A helical minibinder against ribonuclease HII

The surface this binder covers on bacterial ribonuclease HII is a stretch of β-strand flanked by helices and loops, where hydrophobic side chains lie among lysines and an arginine. The binder, 86 residues long, lays two helices and their connecting loop across it.

Target sequence: MVMKPNFNEEKKLWKQGIECVVGLDEAGRGPLAGPVVAGAVVVNSKFKNQNAKLQFKIQNLKIDDSKKLTEKQREECYESLTNHKDITFGVGVVSEKVIDKINILEATKLAMARALKNLSAASPIGLRPRDFLLLDGNFKVKSKIPQKSIIKGDAKVFSIAAASIIAKVTRDRLMQKMHTKYPHYGFNKHKGYGTALHIKNLEQFGACKIHRKTFRGTKQN

Starting binder: RDDDDDDDDDDDDDDEEEEEEEKAQERLENKLDAAFTRIAKKYARRADKNGKLSPEDKEEMQDEMDEEMAKTDEELIKRHDRRQRR

Co-folded model of the target and the binder:
């Protein structure tokens, strides 16, 4: 059966006395245009006292591999997460031009570092070396805070799933703004991904200023 | 990297230049961190008794933080472009 995100990883760390467990995920590594965005989420340590309301909310999101959630459903989930008294979050954005200068892997790590700093600034006590990071995927970020990467973490770990939603909604909103400025490419629909529509419009209009010029799909032979 | 192999006696200079580039990026990111702290303190004064901001204030704060990240990226790009011209 499809597993839903839960607090198992967070609970293990809370039992070890770690107060802040940060879930991290990014959106936008694959697109041909626009920034990469990272989200960072901490659930209040008092949540270990079995506040089931937020856990129940996540289970009802019906997150699916095929990404069946509509844009409106993702926005509603974002509003629920970002308005919750027990959730602190941060966002990191790294532009397509920086992606072209330092590559997508390093830009993703930079976005995650910015999300951590953004989250730390919003937290009453900040982040400390005795806290812990849970990352989606199979890489690490440069940080003095201990960390663990979890394959498919956005499907398994609540804080990573929450970070994924925050990153995705933030990036989608940025791409909708870019559609207003560059309306020929379909950014409001494909969010910069290399869809057939996007490739057709690249062939017709060429790359615009927010295209990632170093990506293979944007290099028009 | 491939350029490090062009001159046998220049390895130390390439290492120093790369370290200076990393320090410059770190300084820009530290300025961004300070800006995040300043913005968070500005909006903390608007928080309710539970430390939460209204939806409007959250959006304003995020917009300000996004602007600071964009400024940092522009400075990184400008620094990179100036080095390319040398």

All structures and changes in binding here are computed, not measured. Mutations are always in the binder, and each design is built on and compared with the template, the best design so far.

For L76N+D81I, the predicted verdict is a much poorer binder. In the template's second helix, L76 grazes the target's R114 and D81 forms a salt bridge with its K101. The variant cannot be placed reliably, so its contacts are unknown, but it gives up both a hydrophobic side chain and a complementary charge.

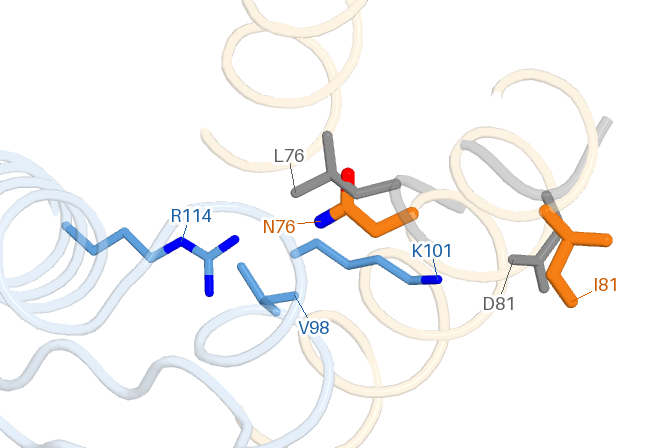
L76N+D81I laid onto the earlier pose near target V98, K101 and R114, with old side chains gray, new ones orange and target residues blue. Here and below, any dashes link polar atoms that lie close in one sampled model; the text goes by what most predictions agree on, which may be fewer bonds.

With Q62M+I77V, the template is outperformed in the prediction. Glutamine 62 only brushes the target's strand, whereas methionine rests on its F89. Valine 77 keeps isoleucine's contacts with target K97 and V98 and adds K101, while binder L76 settles against V98. Better nonpolar packing at either place could explain the gain, and both mutations enter the template.

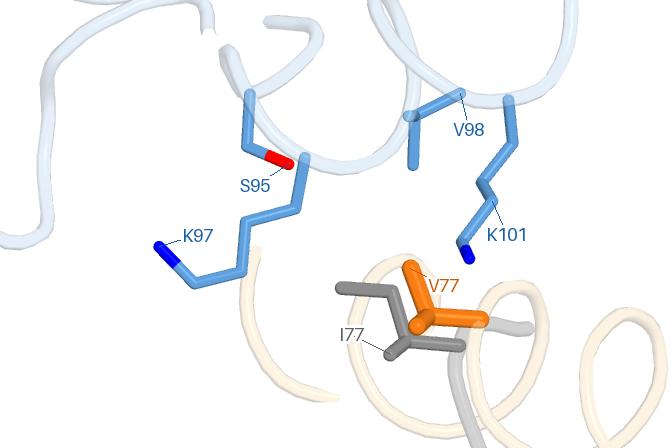
I77V beside target S95, K97, V98 and K101.

Predicted binding with Q25I+M65I holds. Position 25, in the first helix, loses a glancing contact with target L110, and position 65 skims target N118 with either side chain. Both are peripheral, which may be why small rearrangements elsewhere amount to so little. The template stays.

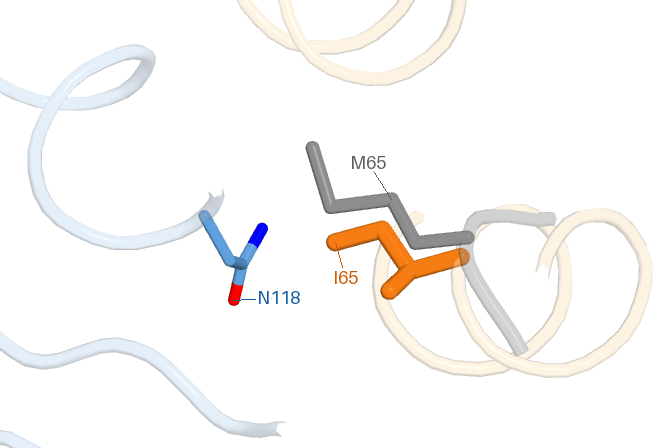
M65I beside target N118.

The D33A+K58R variant is expected to associate more readily than the template. Alanine 33 lies against target K117, as aspartate did. Arginine 58 keeps lysine's hydrogen bonds to the side chains of target T82 and N83, adds a salt bridge to E79 and leans on T82 and F89. The binder's loop also tightens, N50 meeting target K85 and K52 adding backbone hydrogen bonds. The broad guanidinium group is a plausible cause, though it is not tested alone. Both mutations are carried forward.

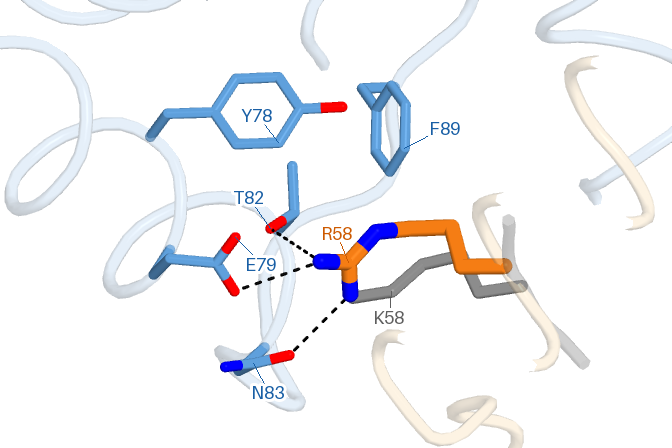
K58R among target Y78, E79, T82, N83 and F89.

E29N+F36Y yields a far weaker predicted binder. Neutral, shorter asparagine loses E29's salt bridge to target R114, and tyrosine keeps F36's contact with target N118 but not K117. Binder A40, M62 and M69 lose contacts too, and a new hydrogen bond from N30 to target K117 does not compensate. Either mutation could be unseating the first helix.

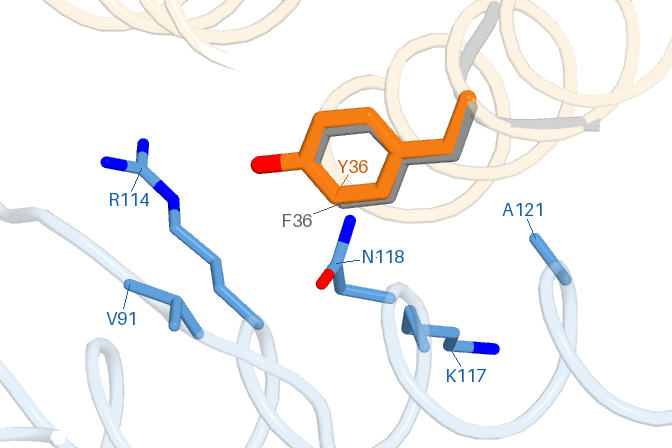
F36Y near target V91, R114, K117, N118 and A121.

E22F+L76I matches the template in the calculation. Phenylalanine 22 replaces a salt bridge to target K142 with packing against the same lysine, so that charge pair seems dispensable. Isoleucine 76 covers target V98 as leucine does, although binder V77 slips off it.

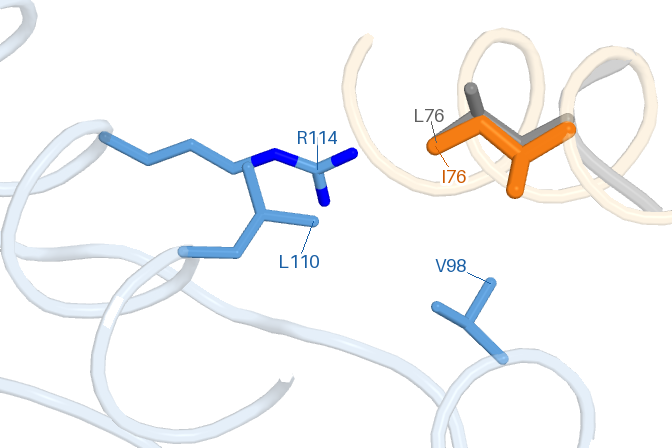
L76I with target V98, L110 and R114.

With A34K+M69Q, modelled binding is unchanged. Position 34 has no lasting contact either way. M69 lies across target G92, V93 and R114; glutamine gives up R114 but stays on the strand and hydrogen-bonds to the V93 backbone, apparently an even trade.

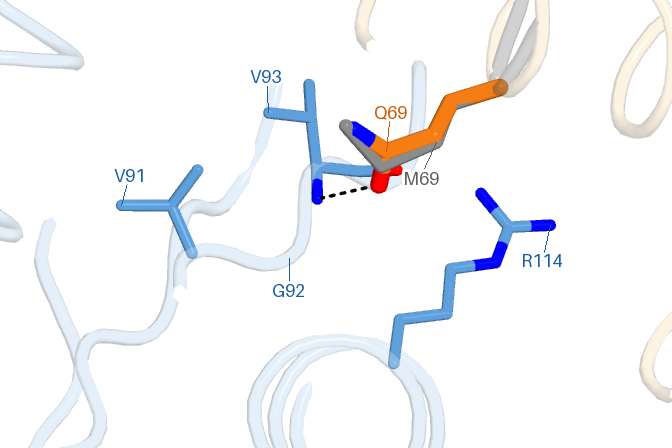
M69Q against target V91, G92, V93 and R114.

The E21F+M69Q variant should associate about as readily as the template, by prediction. Glutamine 69 makes the same backbone hydrogen bond, and the aromatic ring at 21 finds no steady partner on the target, just as the glutamate found none.

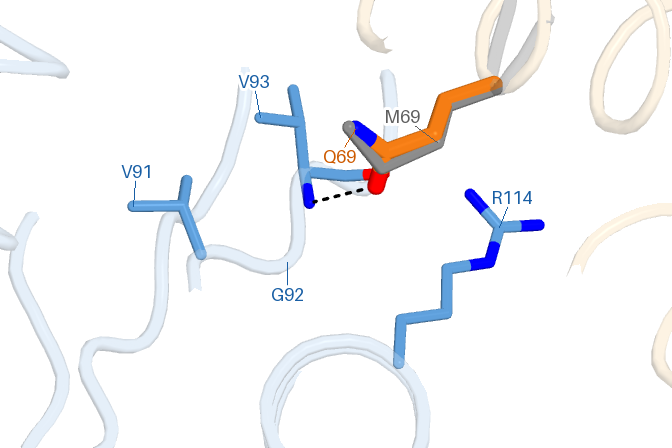
M69Q in the E21F background, with target V91, G92, V93 and R114.

P55K+M69Q is computed to be an equivalent binder. Glutamine behaves as before, while lysine 55 turns proline's faint contact with target E79 into a salt bridge. Binder E59 now also sits near E79, however, and that repulsion may cancel the benefit. None of these glutamine variants is kept.

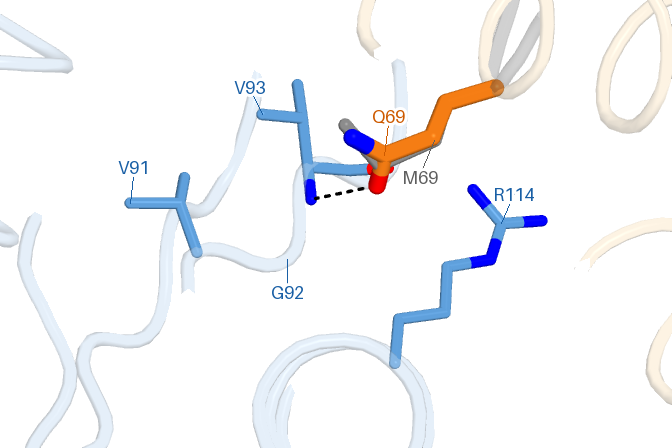
M69Q in the P55K background, with target V91, G92, V93 and R114.

K49R+M65I draws level with the template in predicted binding. Loop position 49 stays clear of the target, and isoleucine 65 again only skims target N118. Binder K52 loses its hydrogen bond to the target's T82 backbone and M62 leaves F89, with no evident cost.

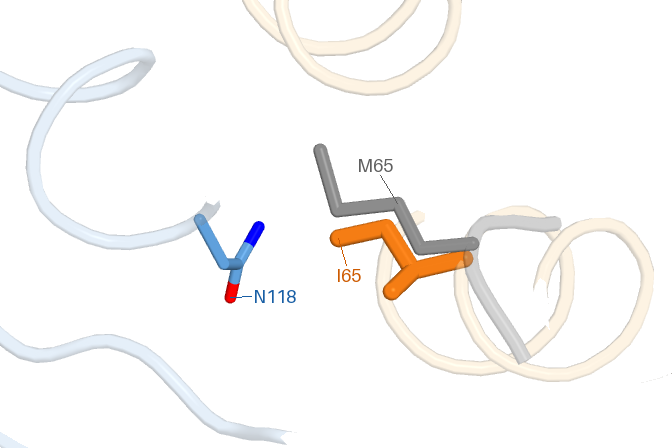
M65I in the K49R background, beside target N118.

Predicted binding with N50D+D66F holds steady. Aspartate 50 rests on target K85 as asparagine does, without forming a salt bridge. Phenylalanine 66 reaches well beyond the old aspartate, onto target V91, V93, T170 and L174, while binder M62 loses V91. The patch accepts a ring, but the contacts do not make clear why nothing is gained.

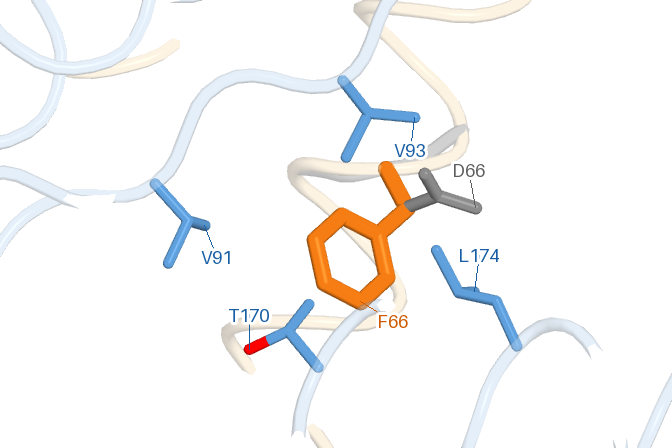
D66F against target V91, V93, T170 and L174.

The M69E+D73E variant is expected to associate far less readily, and its placement is uncertain. In the template, D73 hydrogen-bonds to both the side chain and backbone of target S95, touches V98 and pairs with R114. An extra methylene could spoil that geometry. Equally, glutamate 69 would put a charge against the strand where neutral glutamine is tolerated, and could not donate a hydrogen bond as the amide can.

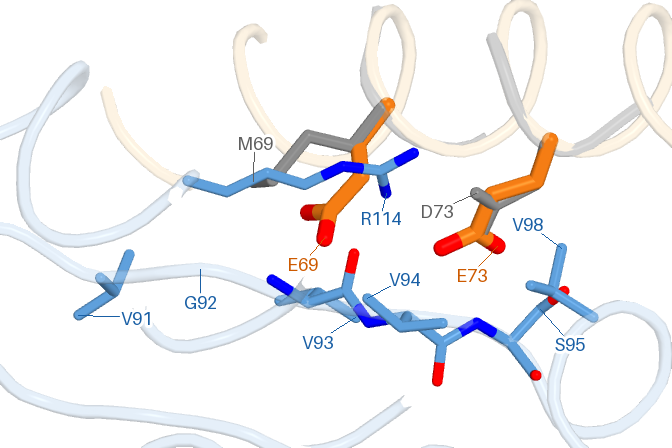
M69E+D73E laid onto the earlier pose, with target V91 to S95, V98 and R114.

R58K+M62Q gives a weaker predicted binder. Restoring these starting residues removes the salt bridge to target E79 and the packing on F89 and V91, and loosens the binder's loop. Lysine still hydrogen-bonds to target T82 and N83, and glutamine finds Y78, but that appears insufficient. Since A33 and V77 remain, at least one of R58 and M62 evidently contributes.

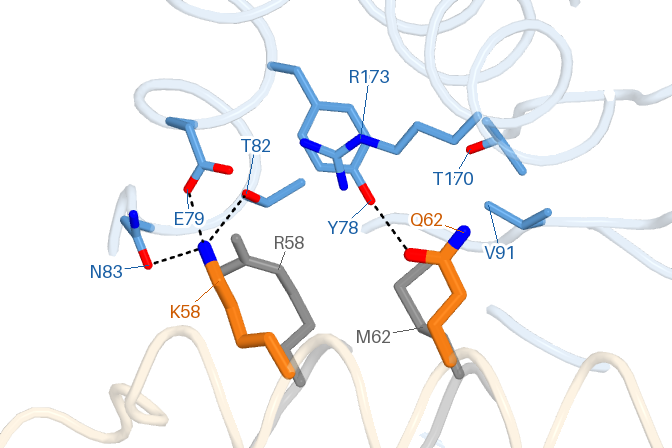
R58K+M62Q near target Y78, E79, T82, N83, V91, T170 and R173.

Against E29I+V77M, the template is predicted to be much the better binder. No dependable arrangement emerges for the variant. Isoleucine cannot replace E29's salt bridge with target R114, and methionine may be too long for valine's place among target K97, V98 and K101. Both replacements of E29 accompany large losses, which implicates its charge, although each comes with another mutation.

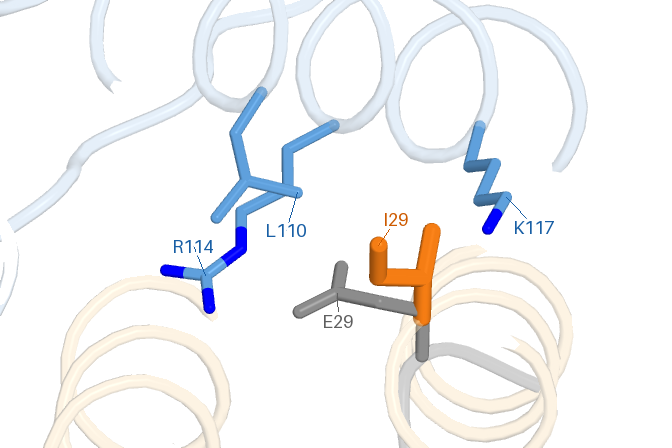
E29I laid onto the earlier pose near target L110, R114 and K117.

With M65F+T72V, computed binding stays level. Phenylalanine 65 makes fuller contact with target N118 than methionine, though a polar amide probably offers a ring little reward. Valine 72, like threonine, only grazes target R114.

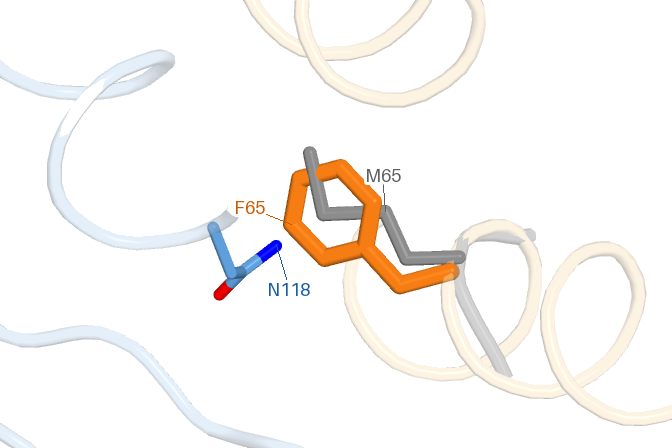
M65F beside target N118.

The M62F+H80F variant is predicted to associate as readily as the template. Phenylalanine 62 leaves target F89, keeps V91 and extends to V93, T170 and L174, seemingly exchanging one hydrophobic contact for another. Phenylalanine 80 loses histidine's hydrogen bond to the target's K101 backbone, but still lies against that residue and adds I102.

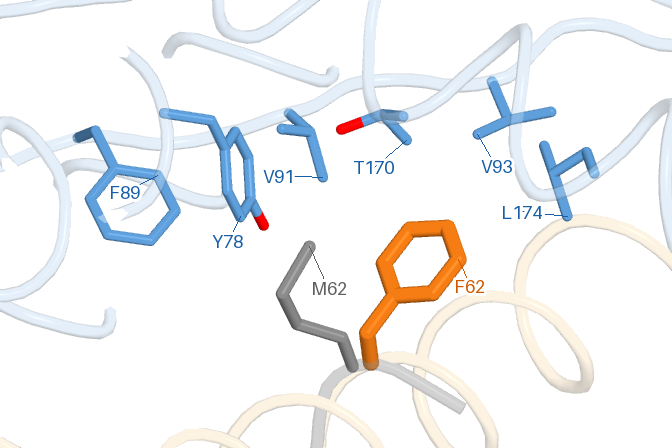
M62F among target Y78, F89, V91, V93, T170 and L174.

For T72W+D73I, the predicted verdict is a severely impaired binder, and it sits differently on the target. Tryptophan 72 moves from threonine's place near target R114 to V93 and L174, and isoleucine 73 lands on K177 and M178. D73's bonds to target S95 and R114 are gone. Their loss, the bulky indole, or both may drive the shift.

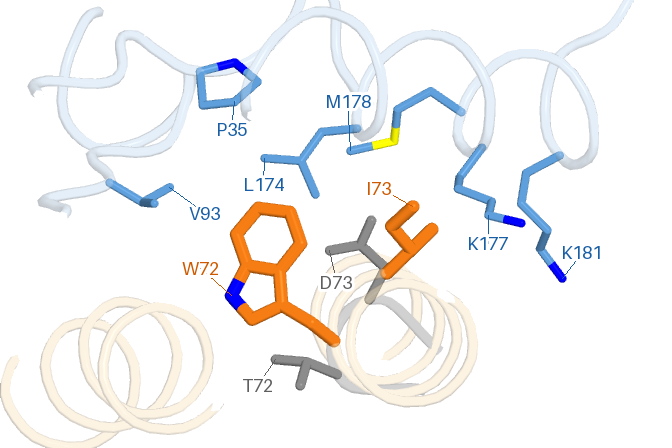
T72W+D73I with the old binder laid onto the new pose, near target P35, V93, L174, K177, M178 and K181.

L76A+D81A falls far behind the template in the prediction, with no trustworthy placement. Alanine is presumably too short to cover target V98 as L76 does, and cannot reproduce D81's salt bridge to target K101. This echoes L76N+D81I, but the two positions change together both times, so their contributions cannot be separated.

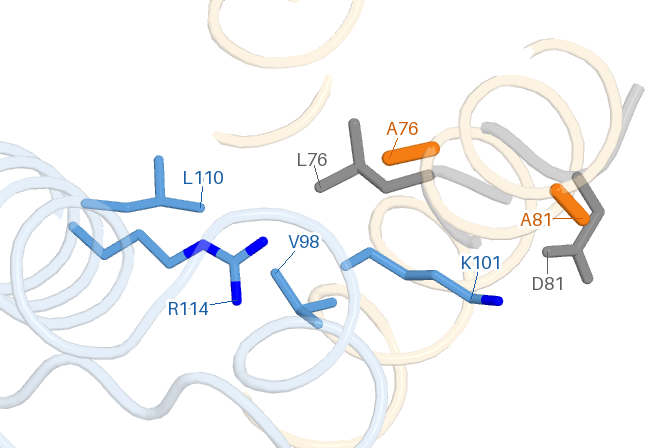
L76A+D81A laid onto the earlier pose near target V98, K101, L110 and R114.

The best design overall is therefore the template carrying D33A+K58R+Q62M+I77V. It is predicted to bind far better than the starting design, and its interface is modelled with confidence.

Final binder: RDDDDDDDDDDDDDDEEEEEEEKAQERLENKLAAAFTRIAKKYARRADKNGKLSPEDREEMMDEMDEEMAKTDEELVKRHDRRQRR

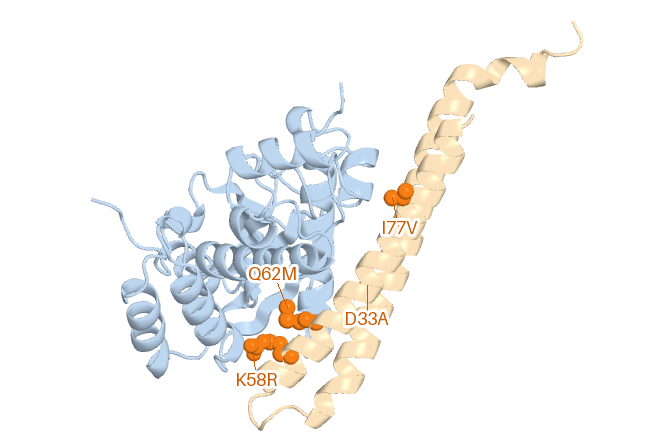
The whole final complex, with the target pale blue, the binder pale orange and side chains that differ from the start as orange spheres.

On this target, the predictions favor acidic side chains facing its basic residues: binder E29 and D73 at R114, with D73 also holding S95, and D81 at K101. They favor arginine at 58, facing target E79, T82 and N83, beside a loop whose K52 bonds to the target's backbone. Between and around these polar anchors they favor nonpolar packing, with F36 against target K117 and N118, methionine or phenylalanine at 62 on the strand, and leucine or isoleucine at 76 next to V77 by target V98. Position 69 accepts methionine or neutral glutamine.

The changes to avoid, all judged from paired mutations, are removing the acid at 29, lengthening or removing it at 73, and stripping both L76 and D81. Tyrosine at 36, glutamate at 69, tryptophan at 72 and methionine at 77 remain suspect by association. Extra hydrophobic bulk at 21, 22, 65 or 66 brings no predicted gain.